Designing a minibinder against an aphid molybdopterin synthase

The target is the molybdopterin synthase catalytic subunit from Aphidomorpha, or possibly one domain of it: MIDLKIENSELDVCSAIKAVNTPQCGAISIFIGITRENFNGNKIKTLFYEAYESMALNEMESITILVRQKWPEVVNIAIHHRIGEVKVGEPGVVIAASSPHRKHAQEAVSFILDRLKTTVPIFKKELFEDGSGEWKANVECSWKNNNKLNC

The starting design is a minibinder of 63 residues: EYPKKGKFSDNEYEFLEAKSEEEVEKEKKRLAKEYSKEYGGKKIDVFPFKLEENFYAFIVRAQ

The predicted pose of the binder on its target:
């Protein structure tokens, strides 16, 4: 089962857990991305996400195909991403995977997160308390990819 | 400072202001022509995506 969602309302972490839970599996691994109160020394008022939904869902599906190829034992996958306003302390993304044994689920979730940050057309705006903020791609901070500018 | 353009997967993107549907269409055509040259004359699809009032991410895909 593959459960891909882009939602403009608060994410339900328990819903993602239920979506991937199955008697075939002894492990669920979960990543929850949460809006921090500070970024680079500036206080964040709020965060906005926007996604080109049809393209984003297609790219998320492609990620799940790669996961199934690399970890054939992974049974269920959930990728839930929020759009619109995501307040400090609220989840922006939930990634869950289930497998018979924990290692494959843990590796799959890490892989999904890395690929999501490099292949999926999601944009964010960090609005700071001083009123500053600009739109940018939701990219991983890494110098391995020549187009990554923030660390 | 932040980049005005970049990549994800096999797509590129540019952030641009556009204040009307006419300006969106003008920018869409300009990008298709410009990236066609960069990609050796390939057909280029451009997908305007509104992020906020008068502000877009133009997503560019080579066929």
């Amino acid at each position: 089962m593959i459960d891909l969602k882009i939602e403009n309302s608060e994410l339900d972490v328990c819903s993602a857990i239920k979506a991937v839970n199955t008697p075939q599996c002894g492990a669920i691994s979960i990543f929850i991305g949460i809006t921090r109160e500070n970024f680079n020394g500036n206080k964040i008022k709020t965060l906005f996400y926007e996604a080109y939904e049809s393209m984003a869902l297609n790219e998320m599906e492609s990620i799940t195909i790669l996961v199934r190829q690399k970890w054939p034992e992974v049974v269920n996958i959930a990728i839930h991403h929020r759009i619109g306003e995501v307040k400090v302390g609220e989840p922006g993304v939930v990634i869950a995977a289930s497998s018979p044994h924990r290692k494959h689920a843990q590796e799959a979730v890490s892989f999904i997160l890395d690929r999501l940050k490099t292949t999926v057309p999601i944009f964010k705006k960090e609005l700071f308390e001083d009123g500053s903020g600009e739109w940018k791609a939701n990219v991983e901070c890494s110098w391995k990819n020549n187009n990554k500018l923030n660390c | 400072e932040y980049p005005k353009k970049g990549k994800f997967s096999d797509n590129e993107y540019e952030f641009l202001e556009a204040k009307s549907e006419e300006e969106v269409e003008k920018e869409k055509k300009r990008l298709a022509k410009e990236y066609s040259k960069e990609y050796g004359g390939k057909k280029i699809d451009v997908f305007p995506f509104k992020l906020e009032e008068n502000f877009y991410a133009f997503i560019v895909r080579a066929q």

The site includes the target's strand residues Glu50, Ala51, Phe123 and Lys125, helical Met55, Glu59, Thr118 and Thr119, and loop residues Tyr52, Pro121 and Glu134 through Ala137. The binder faces it mainly with its strands. All structures and outcomes here come from computation, and none is measured. Each round makes changes to the binder and is compared with the working design, the best one so far.

1. What happens with Tyr2Pro/Glu12Tyr? Tyr2, in the binder's opening loop, lies against target Glu134, while Glu12 on strand 2 has no lasting contact with the target. Predicted binding is improved, and the pair enters the working design. Pro2 touches target Lys136 as well as Glu134, and Tyr12 stays out of the interface. Proline restricts the backbone and may steady this end of the chain, though neither change is tested alone.

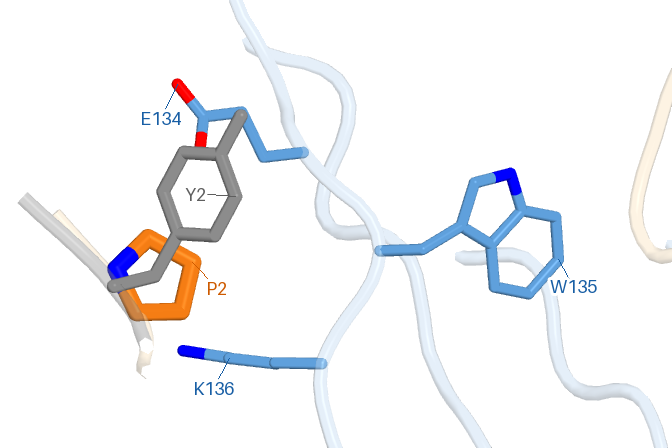
Tyr2Pro beside target Glu134, Trp135 and Lys136, with the old side chain gray, the new one orange and target residues blue. These views use one predicted model apiece and draw its polar contacts as dashes; the discussion ignores those that don't recur across predictions.

2. How does Ser9Gly/Glu38Leu fare? Ser9, in the loop after strand 1, now rests on target Thr119, and Glu38 in the binder's helix has no steady partner on the target. The pair improves predicted binding and is carried forward. Gly9 forms a backbone-to-backbone hydrogen bond with target Thr118, as serine did in the starting design. Glycine's flexibility may make that bond easier to hold, but Leu38, still off the interface, could contribute indirectly.

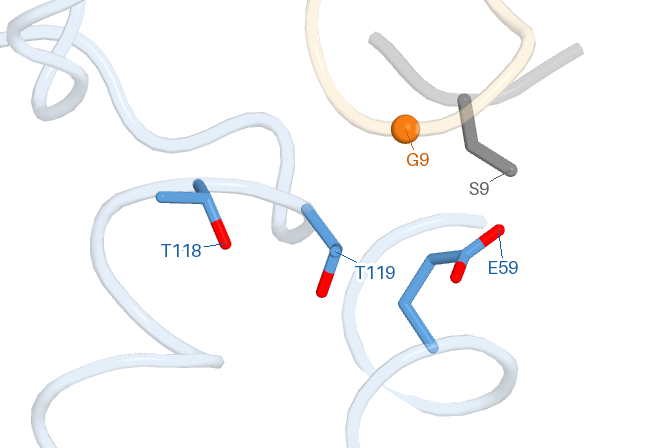
Ser9Gly with target Glu59, Thr118 and Thr119.

3. What comes of Phe8Val/Phe47Tyr? Phe8 on strand 1 contacts target Met55, Thr119 and Pro121, and Phe47 on strand 3 sits against target Tyr52 and Met55. Predicted binding is essentially unchanged, so the working design stays as it is. Val8 touches target Thr119 and Val120, while Tyr47 keeps the partners phenylalanine had. An aromatic ring appears dispensable at position 8, unless the two changes offset each other.

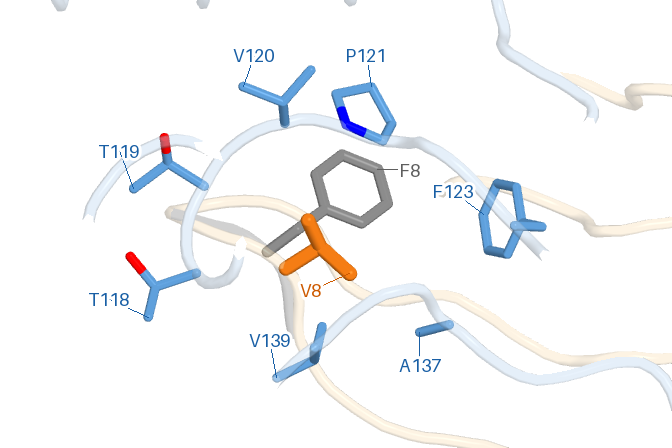
Phe8Val among target residues including Thr119, Val120 and Pro121.

4. Where does Lys7Tyr/Phe15Trp lead? Lys7 on strand 1 only grazes target Val139, and Phe15 on strand 2 nestles against target Phe123, Trp135 and Lys136. Predicted binding is sharply reduced, and the pair is dropped. The binder shifts: Tyr7 meets target Thr118 and Val139, but Trp15 has no steady contact and Pro2 leaves target Glu134 and Lys136. Tryptophan may be too large for the space phenylalanine fills, although Tyr7 could also drive the movement.

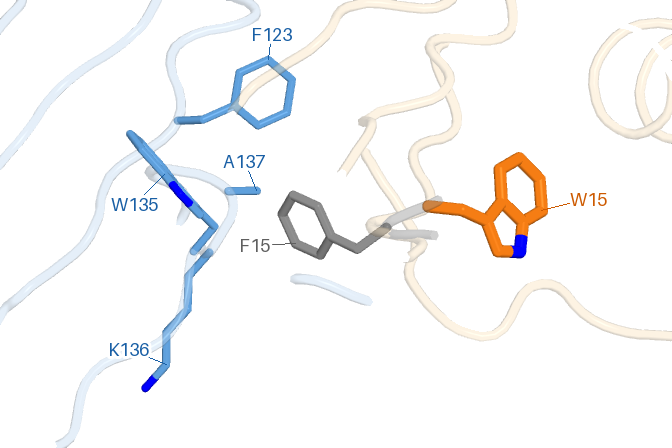
Phe15Trp with target Phe123, Trp135, Lys136 and Ala137.

5. What about Pro2Val/Gly6Tyr? Pro2 rests on target Glu134 and Lys136, while Gly6 on strand 1 makes no regular contact. The result is a large reduction in predicted binding, and neither change is kept. The binder sits differently, neither new residue holds on to the target, and Phe8 loses target Thr119 and Pro121. Proline and glycine both have unusual backbone preferences, so replacing either might reshape this stretch of the binder.

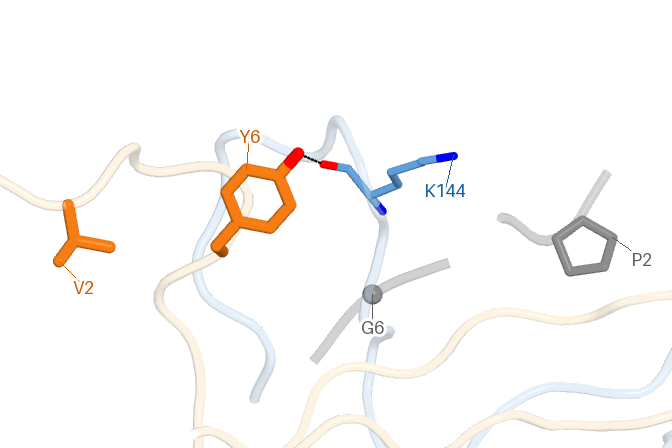
Pro2Val/Gly6Tyr with target Lys144, the earlier binder laid onto the variant's pose.

6. What does Leu51Thr/Ala57Val do? Leu51 on strand 3 touches target Glu50, Phe123 and Trp135, and Ala57 on strand 4 also meets target Phe123. Predicted binding is greatly reduced, and the working design stands. The variant cannot be placed on the target with confidence, so its contacts are unknown. Threonine may offer the target's aromatic rings too little nonpolar surface, or valine may crowd Phe123.

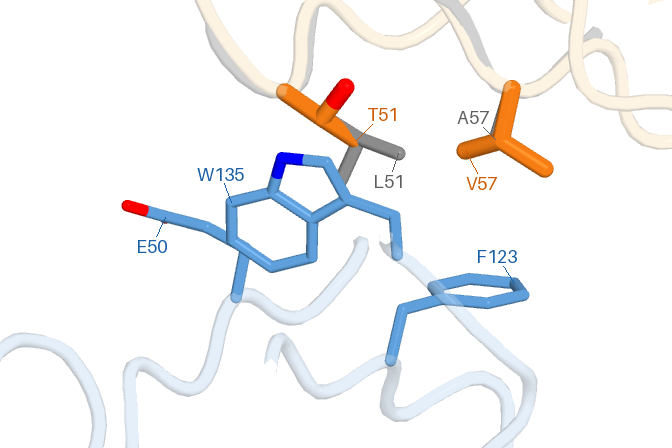
Leu51Thr/Ala57Val with target Glu50, Phe123 and Trp135.

7. What is the effect of Phe8Leu alone? The binder's Phe8 still lies against target Met55, Thr119 and Pro121. This change improves predicted binding and joins the working design. Leu8 settles on target Pro121 and Phe123, and the binder's Pro3 gains contact with target Trp143. Leucine probably fits this nonpolar patch more comfortably than a rigid ring, while reaching farther than the valine of round 3.

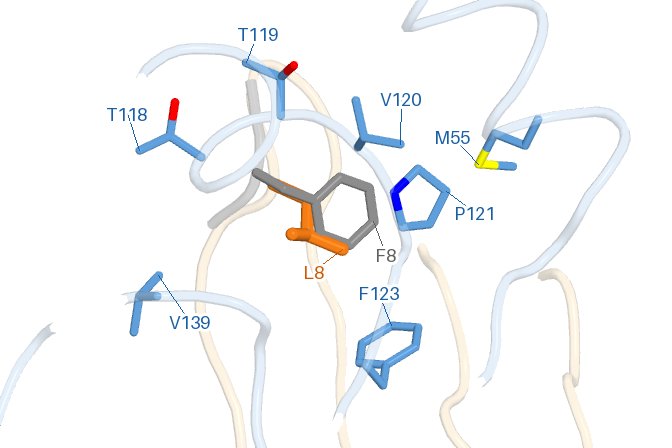
Phe8Leu among target residues including Met55, Thr119, Pro121 and Phe123.

8. How does the design respond to Leu8Tyr/Ile59Asp? Leu8 touches target Pro121 and Phe123, and the binder's Ile59 on strand 4 contacts target Tyr52, Met55 and Phe123. Predicted binding is heavily reduced, and both changes are discarded. No reliable arrangement of the complex emerges. Burying a charged aspartate among nonpolar side chains is likely costly, though the bulk and hydroxyl of Tyr8 may share the blame.

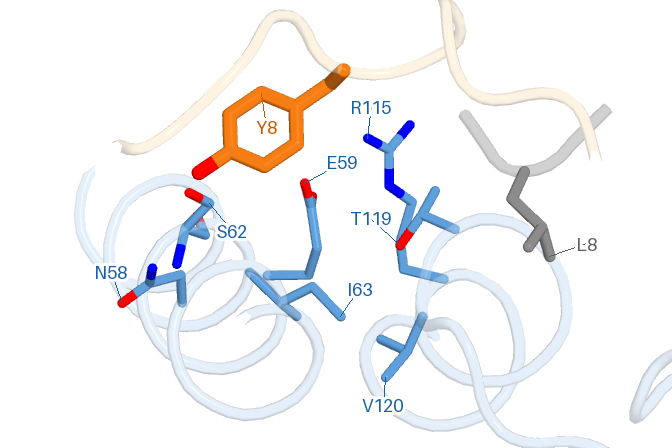
Leu8Tyr near target Glu59, Thr119 and Val120, the variant laid onto the earlier design's pose.

9. What follows from Glu1Ser/Phe49Leu? Glu1 has a hydrogen bond involving the backbone with target Glu134, and Phe49 on strand 3 covers target Glu50, Ala51, Tyr52 and Phe123. With predicted binding improved, this variant becomes the working design. Ser1 makes a backbone-to-backbone hydrogen bond with target Asn146, Leu49 keeps the same neighbours, and the binder's Ile59 adds target Pro121. Leucine may allow closer seating, or removing an acidic side chain near Glu134 may help; the round cannot separate these.

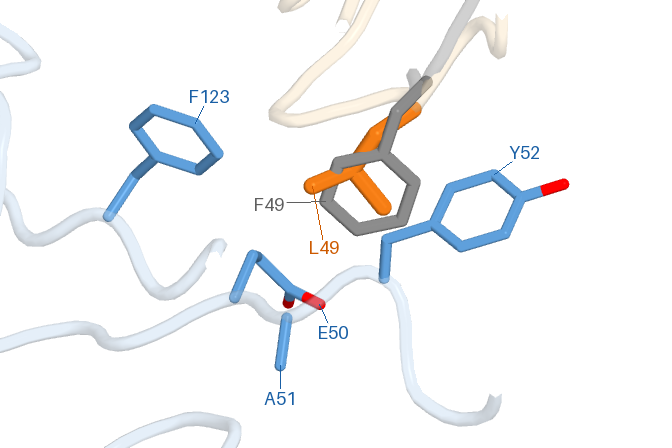
Phe49Leu with target Glu50, Ala51, Tyr52 and Phe123.

10. What does Phe47Tyr do by itself? The binder's Phe47 lies on target Tyr52 and Met55. It leaves predicted binding about the same and is not adopted. Tyr47 contacts the same residues, and its hydroxyl finds no hydrogen bond on the target, which suggests that the ring does the work in both versions.

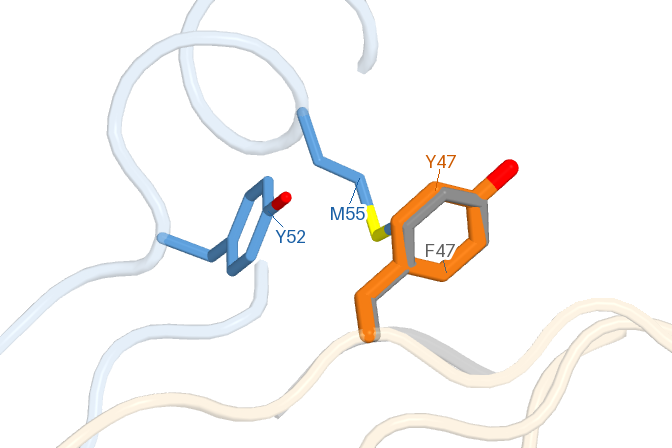
Phe47Tyr with target Tyr52 and Met55.

11. And Phe47Met? This replaces the same binder ring, next to target Tyr52 and Met55, with a flexible chain. Predicted binding is effectively unchanged, and Phe47 remains. Met47 keeps both partners, so this position seems to need a sizeable, largely nonpolar side chain without requiring a particular shape.

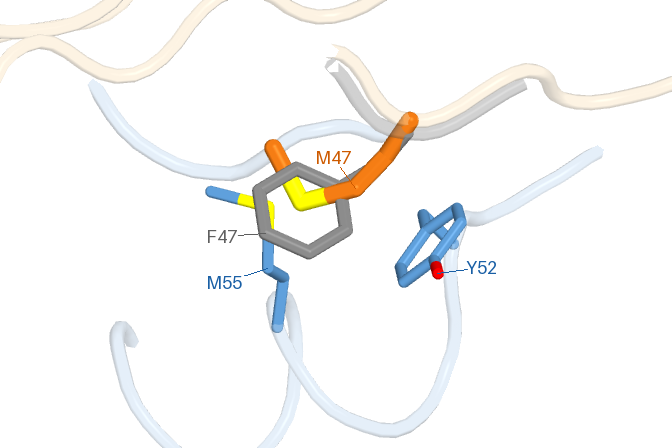
Phe47Met with target Tyr52 and Met55.

12. How does Gly9Glu/Ile59Met turn out? Gly9 has its backbone bond to target Thr118, and the binder's Ile59 contacts target Tyr52, Met55, Pro121 and Phe123. The pair reduces predicted binding substantially and is set aside. Glu9 rests on target Thr119 without the backbone bond, and both Met59 and Leu8 lack contact with target Phe123. Target Tyr52 gains hydrogen bonds involving the backbone with binder positions 47, 57 and 59. These apparently cannot offset the looser packing or the altered loop.

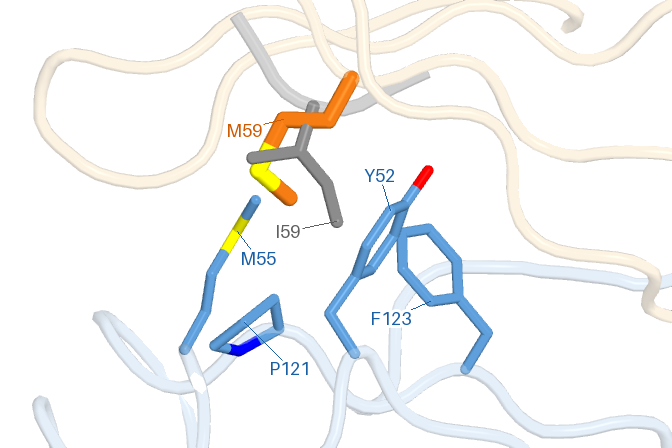
Ile59Met with target Tyr52, Met55, Pro121 and Phe123.

13. What happens with Phe15Met/Glu52Phe? Phe15 touches target Phe123, Trp135 and Lys136. Glu52 on strand 3 forms a salt bridge with target Lys125, and both hydrogen-bonds to and lies against target Trp135. Predicted binding is reduced, so the working design is retained. Met15 keeps Trp135 and Lys136 but misses Phe123, as does Leu8, and Phe52 merely brushes Trp135. Phenylalanine cannot supply glutamate's polar bonds, and either that loss or the thinner cover on Phe123 could explain the result.

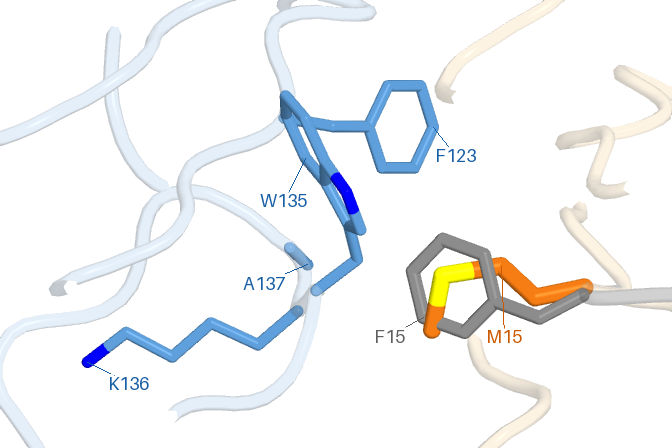
Phe15Met with target Phe123, Trp135, Lys136 and Ala137.

14. What comes of Ile59Gly alone? The binder's Ile59 sits among target Tyr52, Met55, Pro121 and Phe123. A steep reduction in predicted binding follows, and isoleucine stays. Gly59 has none of that packing, and Leu8 trades target Pro121 for Ala137. The backbone hydrogen bonds to target Tyr52 from round 12 reappear, again without rescuing the design. Isoleucine's branched, nonpolar bulk probably fills this space and supports the strand, which also fits the aspartate and methionine results.

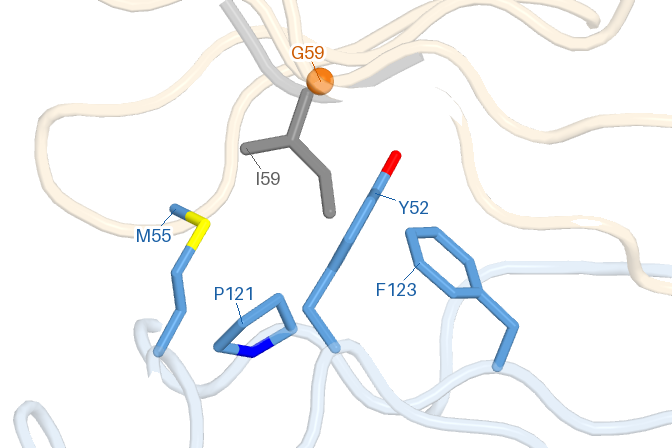
Ile59Gly with target Tyr52, Met55, Pro121 and Phe123.

15. Where does Ser1Ala/Phe55Ser leave the design? Ser1 has its backbone bond to target Asn146, and the binder's Phe55 on strand 4 leans on target Trp135. Predicted binding comes out practically unchanged, and the pair is not carried forward. Ala1 only skims target Glu134, Trp143 and Asn146, and Ser55 hardly reaches Trp135. Both original contacts therefore look peripheral, and the Asn146 bond is unlikely to explain round 9 on its own.

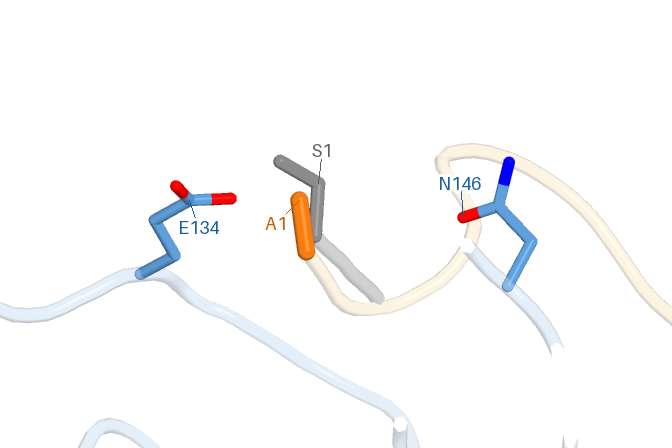
Ser1Ala with target Glu134 and Asn146.

16. What does Pro3Leu/Glu52Asp bring? Pro3 in the opening loop rests on target Trp143, while Glu52 pairs with target Lys125 and engages Trp135. These changes reduce predicted binding and are left out. Leu3 has no steady target contact, whereas Asp52 preserves the salt bridge, hydrogen bond and packing. The lost proline is the more visible cause, though the shorter acid may make those bonds with poorer geometry.

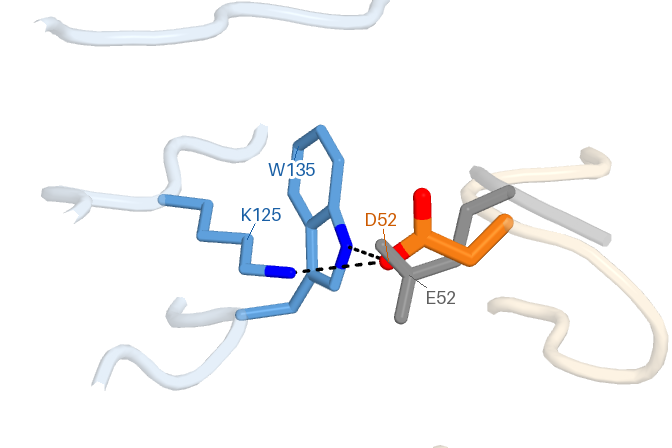
Glu52Asp with target Lys125 and Trp135.

The best design overall is the one from round 9, carrying Glu1Ser/Tyr2Pro/Phe8Leu/Ser9Gly/Glu12Tyr/Glu38Leu/Phe49Leu. Its predicted binding is greatly improved over the start, and its interface is modelled with confidence.

Its sequence is: SPPKKGKLGDNYYEFLEAKSEEEVEKEKKRLAKEYSKLYGGKKIDVFPLKLEENFYAFIVRAQ

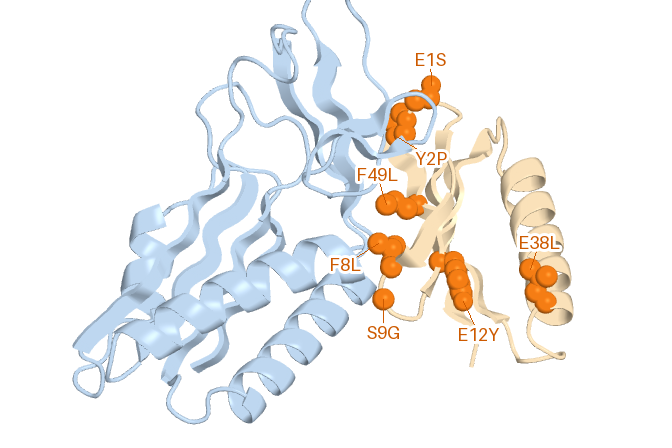
The whole final complex, with the target pale blue, the binder pale orange and side chains that differ from the start as orange spheres.

For this target, the predictions favor a close-fitting nonpolar face around target Phe123, built from binder Leu8, Tyr13, Phe15, Leu49, Leu51, Ala57 and Ile59. The clearest evidence comes from single changes: leucine outperforms phenylalanine at position 8, and position 59 suffers badly without its side chain. Binder position 47 accepts phenylalanine, tyrosine or methionine against target Tyr52 and Met55, while positions 1 and 55 appear forgiving.

Around that core, and on evidence from paired changes, the predictions favor an acidic residue at binder position 52 for target Lys125 and Trp135, glycine at 9 beside target Thr118, and prolines at 2 and 3 against target Glu134, Lys136 and Trp143. They argue against adding bulk at binder positions 15 or 57, putting polar side chains at 51 or 59, and giving up close packing in exchange for extra hydrogen bonds.